Editing a minibinder against a bacterial multi-ubiquitin domain-containing protein

A histidine on one strand of the target, a bacterial multi-ubiquitin domain-containing protein, offers a binder both a hydrogen-bonding partner and a flat ring to rest against. We follow a 93-residue minibinder that covers this histidine and its neighbours. Structures and binding outcomes alike are computed, not measured, and may be mistaken.

Target sequence: MNDHKITILINQTPYHFEQDTLSPQNFRDAVHAPGEYEVWQILKSPDPEGQLPKDDLQVTSEVLIKSGQHYRVVPPGTFGGTDGV

Starting binder: SKEIKRKYKRKLKENEKAAKILRKYLRKLMGKKSSLVKVEVDADPDDPNTMGLLIRIGKYIFWLDVYDADDIVDDFLDELEEFGVTPEDLIAQ

Co-folded model of the target and the binder:
């Protein structure tokens, strides 16, 4: 089933995948980011200049992707990962 | 290869038609802010299944599959709703 590619936006740029599940490392590899970078799904479009919305989800394991989804790959600490302090 | 190129050209034509329809709709919607509207076909020339519209309206960006260009406005409005955006939000930016 290699004829069904999925297109997502990573850091506002479209990327095309032959697979429908991606690991966090797959996202980092797509944008050539170091292994410490965090992967986040953006569920509310489209305020890139705002604070991290509470609806965004950190991607820490394999996720099922769907065309038109938005993701960010960012340095650690960019989004509030220590909010529970 | 030759069959893939023919399928690609057909899909490209459908996507270009969709882009024209959507661009016209969005420019009318945006009125004085119509310069913010950019609709382009995002395509891999070797794989027609990786084709769709990259839609930018100022700070808003979307990627949308095209299956029937005549449905593109309705499909776009559904995409807006999916992300919690109204047409009024686009105008107000």
């Amino acid at each position: 089933m290699n004829d069904h590619k999925i297109t997502i936006l990573i850091n506002q740029t479209p990327y095309h995948f032959e697979q429908d599940t991606l690991s966090p490392q797959n996202f980092r590899d797509a944008v050539h980011a170091p292994g410490e970078y965090e992967v986040w799904q953006i569920l509310k479009s489209p305020d890139p200049e705002g604070q991290l919305p509470k609806d965004d989800l950190q991607v820490t394991s394999e996720v099922l992707i769907k065309s038109g989804q938005h993701y960010r790959v960012v340095p650690p600490g960019t989004f509030g990962g220590t909010d529970g302090v | 290869s030759k069959e893939i190129k023919r399928k690609y050209k057909r899909k490209l034509k459908e996507n270009e038609k969709a882009a024209k329809i959507l661009r016209k709709y969005l420019r009318k919607l945006m009125g004085k802010k119509s310069s913010l509207v950019k609709v382009e076909v995002d395509a891999d020339p070797d794989d027609p299944n990786t084709m769709g519209l990259l839609i930018r309206i100022g700070k808003y960006i979307f990627w949308l599959d095209v299956y029937d260009a005549d449905d593109i406005v309705d499909d776009f409005l559904d995409e807006l709703e999916e992300f919690g955006v109204t047409p009024e939000d686009l105008i107000a930016q």

That histidine is the target's His70. On the binder's third strand, the backbone of Ile61 hydrogen-bonds to it, while Trp63 lies against target Thr7, Leu9 and Ser67. From the binder's second helix, Phe83 nestles among target Leu43, Lys44, Ser45 and His70. Each round edits the incumbent, the best design so far, and is judged against it.

1. After p.Asp44Ser, does the binder attach to the target better than before? Prediction: no, it attaches far less well. Binder Asp44 sits in a loop and has no lasting contact with the target, yet with serine there the binder cannot be placed reliably. The contacts do not explain this. The lost negative charge may matter to the loop's shape or to longer-range attraction. The starting design remains the incumbent.

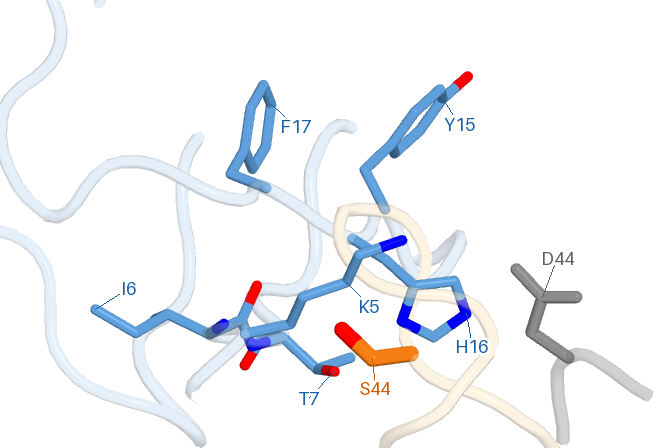
The p.Asp44Ser variant is laid onto the earlier pose, with the old side chain gray, the new one orange and target residues, including Lys5 and His16, blue. In every panel, a dashed line is a polar contact in that particular model; the text follows the consensus of the predictions, so the two can differ.

2. Is p.Tyr60His a gain, a loss or neutral for binding? Prediction: a loss. Tyr60, on the binder's third strand, rests against Ser45 and Pro46 in a target loop. Histidine trades that packing for a hydrogen bond to Ser45. Aromatic rings often stack well on proline, and a hydrogen bond that competes with water probably cannot repay the loss of that fit.

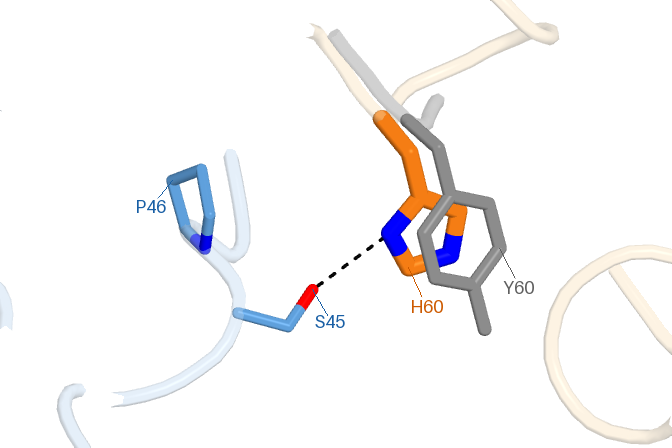
The p.Tyr60His edit is shown beside target Ser45 and Pro46.

3. Is p.Leu54Met an upgrade? Prediction: no, a steep downgrade. Leu54, on the binder's second strand, presses against target Pro14, whereas the methionine variant finds no convincing position on the target. Both residues are hydrophobic, so shape may be the issue: branched leucine could brace the sheet in a way that slender, flexible methionine does not.

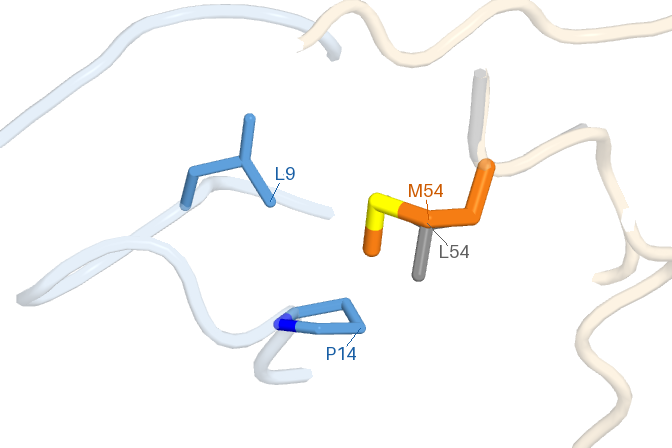
The p.Leu54Met variant is overlaid on the earlier pose near target Leu9 and Pro14.

4. Would p.Tyr60Ala/p.Phe62Leu make a stronger or a weaker candidate for binding? Prediction: much weaker, it seems. On the binder's third strand, Tyr60 covers target Ser45 and Pro46, while Phe62 only grazes target Leu9, Ser45 and His70. With both rings gone, the arrangement of the complex becomes uncertain. Smaller side chains plausibly leave gaps, though the blame cannot be divided between the edits.

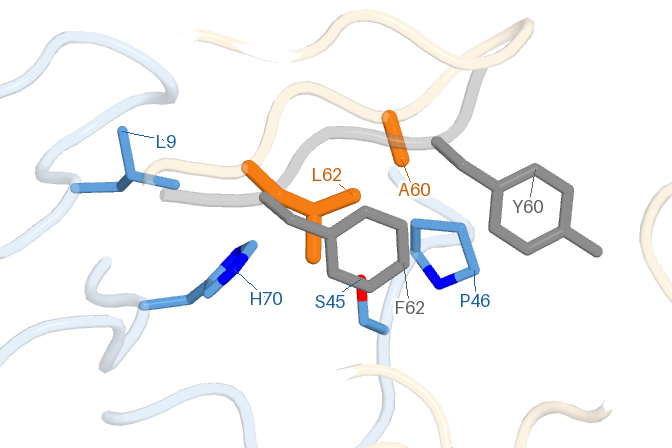
The p.Tyr60Ala/p.Phe62Leu variant is set on the earlier pose with target Leu9, Ser45, Pro46 and His70.

5. Does the binder attach better after p.Tyr60Glu/p.Val85Ile? Prediction: no, it attaches less well. Like histidine before it, binder Glu60 hydrogen-bonds to target Ser45 but gives up tyrosine's packing. In a binder loop, Val85 brushes target Ser45 and Pro46, and isoleucine brushes only Ser45. A salt bridge appears between binder Glu82 and target Lys66 without rescuing the variant. The echo of round 2 points to the missing tyrosine, although isoleucine may contribute.

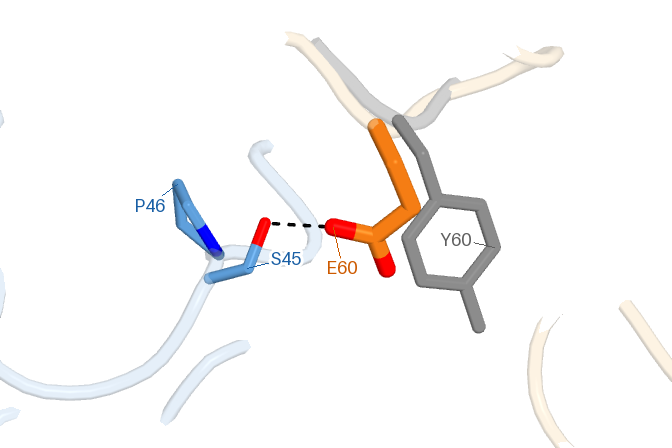
The p.Tyr60Glu edit appears with target Ser45 and Pro46.

6. How would you label p.Leu54Met/p.Val85Thr for binding: gain, loss or neutral? Prediction: a large loss. The incumbent sets Leu54 against target Pro14 and Val85 lightly against target Ser45 and Pro46, but the variant has no dependable bound arrangement. The methionine edit is this damaging by itself in round 3, so the pair tells us little about threonine.

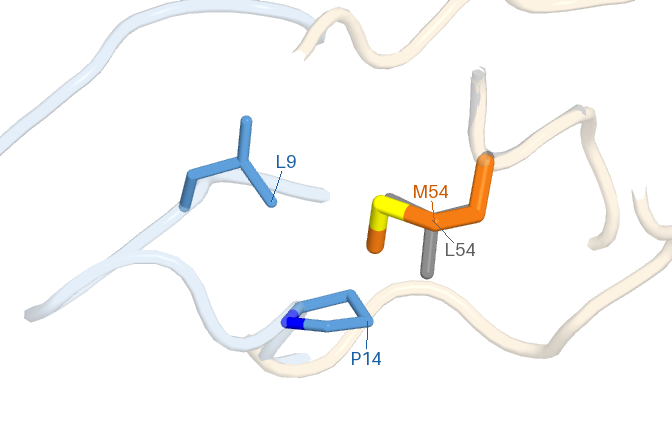
The p.Leu54Met edit is superimposed on the earlier pose beside target Leu9 and Pro14.

7. Does p.Phe62Trp count as an upgrade? Prediction: no, a severe downgrade. Binder Phe62 makes only glancing contact with target Leu9, Ser45 and His70, so a larger ring might seem able to close the distance. Instead, the binder loses its well-defined placement. Tryptophan may crowd the interface or the binder's own core, since light contact need not mean spare room.

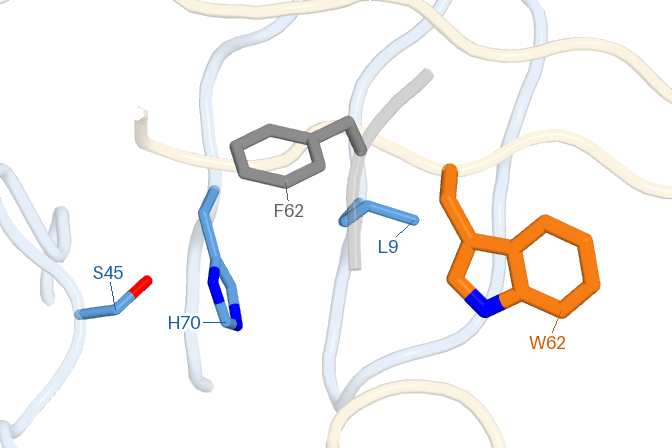
The p.Phe62Trp edit is drawn among target Leu9, Ser45 and His70.

8. Is p.Val85Thr alone a stronger or a weaker candidate for binding? Prediction: weaker, it seems. Binder Val85 skims target Ser45 and Pro46, while threonine sits more firmly against Ser45, so closer contact does not account for the result. Threonine replaces a methyl group with a hydroxyl, which may be costly to shield from water here.

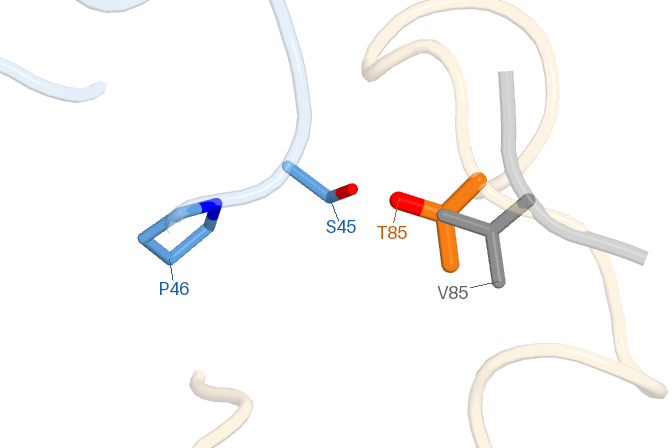
The p.Val85Thr edit is shown next to target Ser45 and Pro46.

9. With p.Ile61Trp/p.Phe62Arg, does the binder attach better than before? Prediction: no, far less well. Binder Ile61 fits against target Leu9 and Gln12 and bonds through its backbone to target His70, which binder Phe62 touches lightly. The variant yields no trustworthy complex. Extra bulk and a charge near a hydrophobic patch could each disturb this strand, and the round does not separate them.

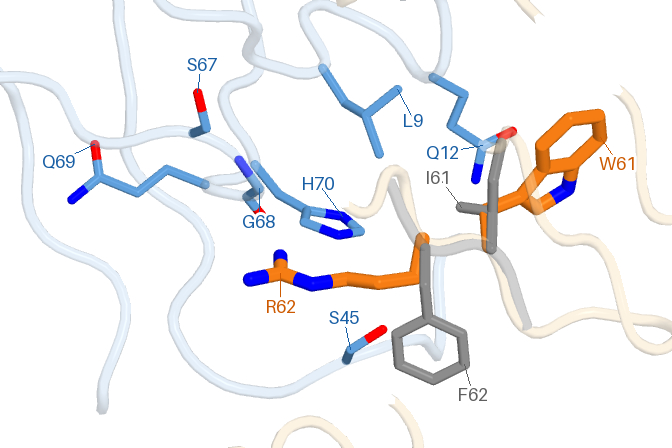
The p.Ile61Trp/p.Phe62Arg variant is laid onto the earlier pose near target Leu9, Gln12, Ser45 and His70.

10. Is p.Asn49Met/p.Glu79Leu a gain, a loss or neutral for binding? Prediction: a gain. In a binder loop, Asn49 rests on target Asp3 and hydrogen-bonds to its backbone. Methionine drops the bond but lies against both Asp3 and Lys5 of the target, perhaps favoured by lysine's long hydrocarbon stem. On the binder's second helix, Glu79 grazes target Gly68, whereas leucine has no regular partner. The contacts suggest methionine as the cause, but neither edit is tested alone. Both pass into the new incumbent.

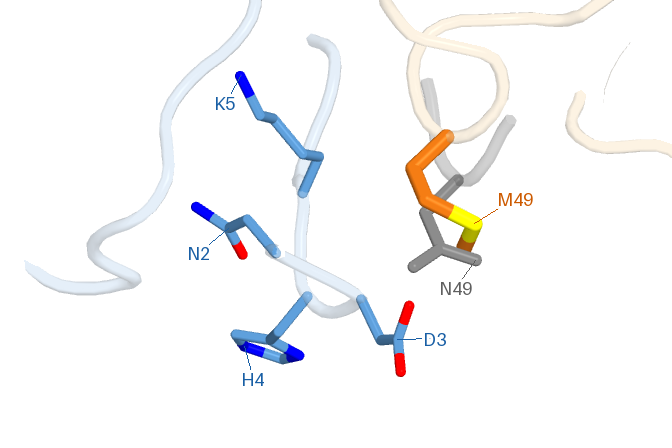
The p.Asn49Met edit appears alongside target Asn2, Asp3, His4 and Lys5.

11. Is p.Asp44Glu an upgrade? Prediction: no, more of a sidegrade. Where binder Asp44 has no consistent contact, the longer glutamate reaches target His16, and binder Trp63 picks up target Gly68. These additions bring no clear benefit, so the edit is not kept. Taken with round 1, the result suggests that charge matters more than length here.

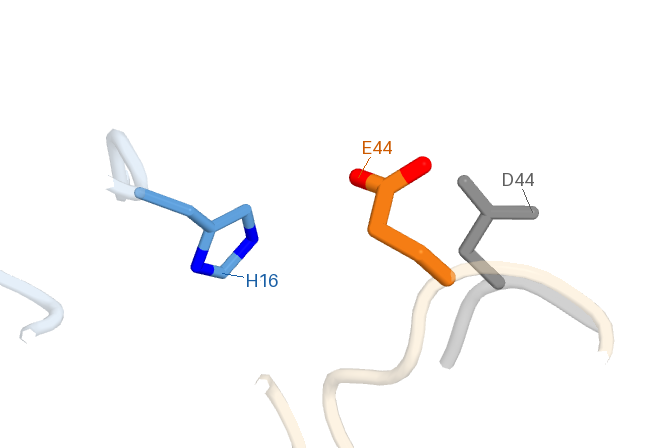
The p.Asp44Glu edit is drawn with target His16.

12. Would p.Lys20Arg be a stronger or a weaker candidate for binding? Prediction: neither; it seems equivalent. Position 20 lies on the binder's first helix, and neither side chain engages the target. Swapping positive residues away from the interface presumably changes little, and the incumbent keeps its lysine.

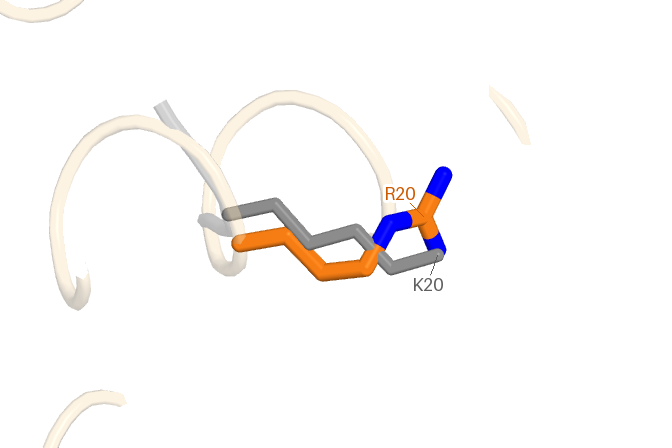
The p.Lys20Arg edit is shown with no target residue near enough to draw.

13. Does p.Leu54Arg help the binder attach better? Prediction: no, it attaches much less well. In this incumbent, Leu54 only brushes target Leu9, yet arginine leaves the binder without a clear docking position. A long, charged side chain probably suits these nonpolar surroundings poorly. Since methionine also fares badly, leucine's particular shape appears to count.

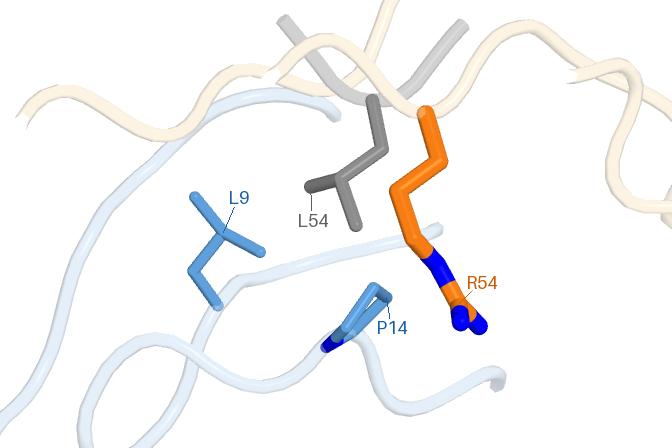
The p.Leu54Arg edit is pictured near target Leu9 and Pro14.

14. Which label fits p.Asp47Arg/p.Glu82Arg for binding: gain, loss or neutral? Prediction: a heavy loss. Asp47 in a binder loop forms a salt bridge with target Lys5, and Glu82 on the binder's second helix forms another with target Lys66. With arginines there, no reliable complex emerges. Attraction likely turns to repulsion, though we cannot tell which reversal costs more.

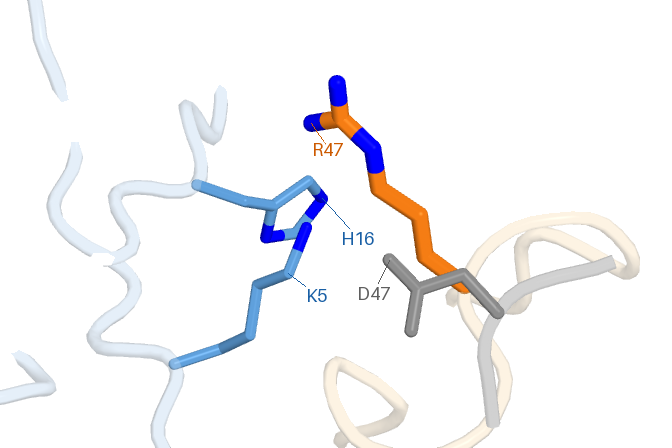
The p.Asp47Arg edit is overlaid on the earlier pose with target Lys5 and His16.

15. Would you call p.Lys7His an upgrade? Prediction: no, a major downgrade. Lys7, on the binder's first helix, just reaches target Met1 and Asp3, and histidine holds neither. Farther away, binder Tyr60 leaves target Ser45 and Pro46, binder Lys59 slides from target Pro46 to Pro48, and binder Phe62 meets Pro46. Binder Asp47 also ends up near the like-charged target Glu18. Lysine's charge may therefore help orient the whole binder.

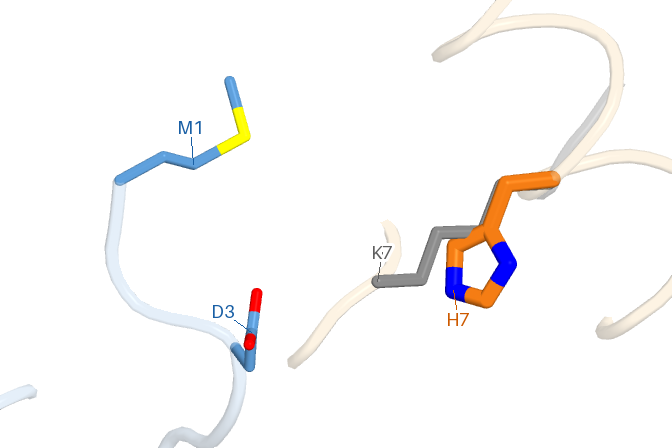
The p.Lys7His edit is shown beside target Met1 and Asp3.

16. Does p.Phe62Gln/p.Glu82Asp give a stronger or a weaker candidate for binding? Prediction: far weaker, it seems. In the incumbent, Phe62 leans on target Ser45 and Glu82 pairs with target Lys66, while the variant's placement is unresolved. Glutamine removes a hydrophobic ring, and aspartate keeps the charge but shortens its reach. Either could be responsible, although every variant lacking Phe62 has fared poorly.

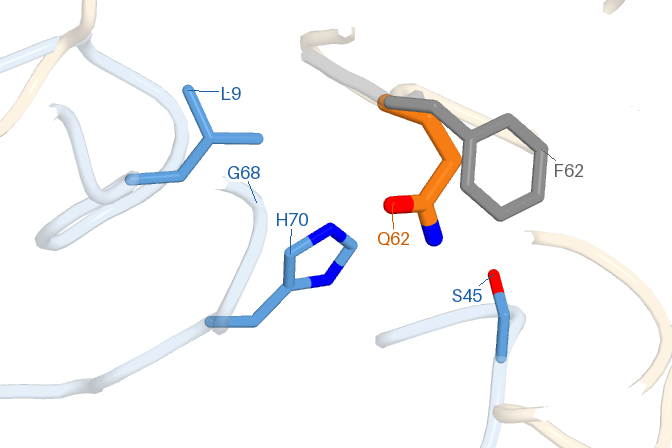
The p.Phe62Gln edit is set on the earlier pose among target Leu9, Ser45, Gly68 and His70.

17. After p.Asp42Lys, does the binder attach better than before? Prediction: yes, it attaches better. Asp42, on the binder's first strand, lies against target Pro14, whereas lysine makes no lasting contact. Elsewhere, binder Asp44 gains a salt bridge to target Lys5, and both it and binder Trp63 meet target His16, while binder Met49 releases target Asp3. The benefit looks indirect: removing an acid from beside proline may let this acidic stretch of the binder settle. The edit joins the incumbent.

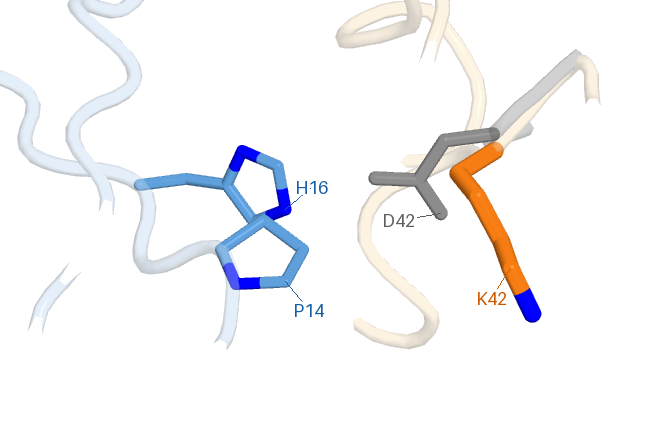
The p.Asp42Lys edit appears with target Pro14 and His16.

18. Is p.Ala43Gly a gain, a loss or neutral for binding? Prediction: a gain. Ala43, in a binder loop, grazes target His16, and glycine gives up even that. Binder Asp44 loses target Lys5 and His16, and binder Asp47 loses its packing against Lys5 while keeping the salt bridge. In exchange, target Asp3 gains a salt bridge from binder Lys7, a hydrogen bond to its backbone from binder Lys11, and renewed contact with binder Met49. Glycine's backbone freedom may permit this shift, and the edit is kept.

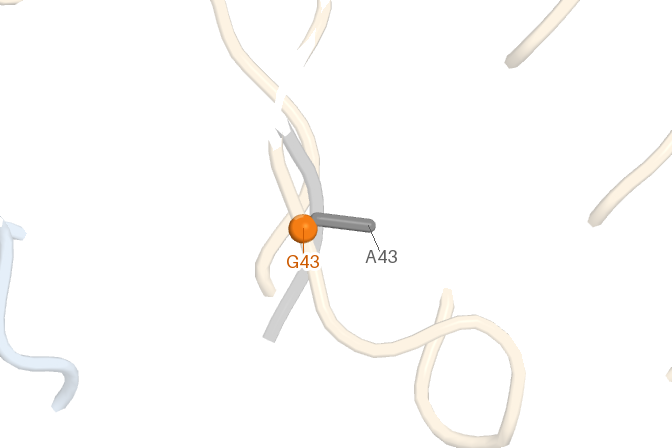
The p.Ala43Gly edit is pictured with no target residue close enough to include.

The best design overall is the incumbent after round 18, carrying p.Asp42Lys/p.Ala43Gly/p.Asn49Met/p.Glu79Leu. It is predicted to bind far better than the starting design, and its interface is modelled with confidence.

Final binder: SKEIKRKYKRKLKENEKAAKILRKYLRKLMGKKSSLVKVEVKGDPDDPMTMGLLIRIGKYIFWLDVYDADDIVDDFLDLLEEFGVTPEDLIAQ

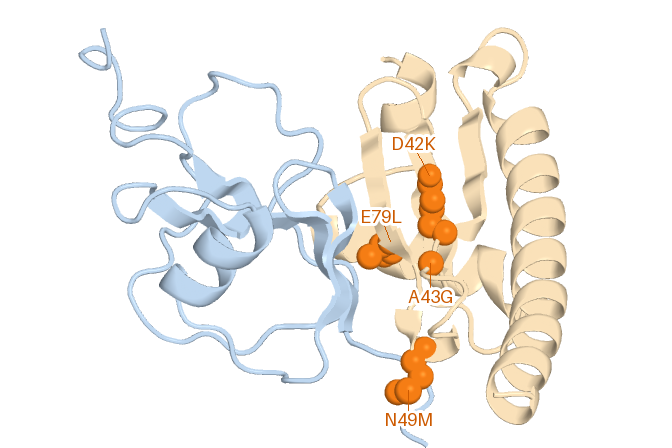
The whole final complex shows the target in pale blue and the binder in pale orange, with side chains that differ from the start as orange spheres.

What does this target want from a binder? The predictions favour a hydrophobic, largely aromatic third strand: binder Tyr60 on target Ser45 and Pro46, Ile61 on target Leu9 and Gln12, Phe62 beside target Ser45, and Trp63 across target Thr7, Leu9, Pro14 and His16. Binder Phe83 adds a ring between target His70 and the Leu43 to Ser45 loop. Trp63 and Phe83 are never edited, so their importance is inferred from contacts alone. Leucine at binder position 54 and valine at 85 are preferred to the alternatives tried.

Around this centre, the predictions favour complementary charges: binder Asp47 with target Lys5, binder Glu82 with target Lys66, and binder Lys7 with target Asp3. In the binder they also favour lysine at 42, glycine at 43, an acid at 44, and methionine at 49 together with leucine at 79. They argue against trading Tyr60's packing for a hydrogen bond, replacing Phe62 or Leu54, turning both lysine-facing acids positive, or assuming that a residue with little target contact is free to change.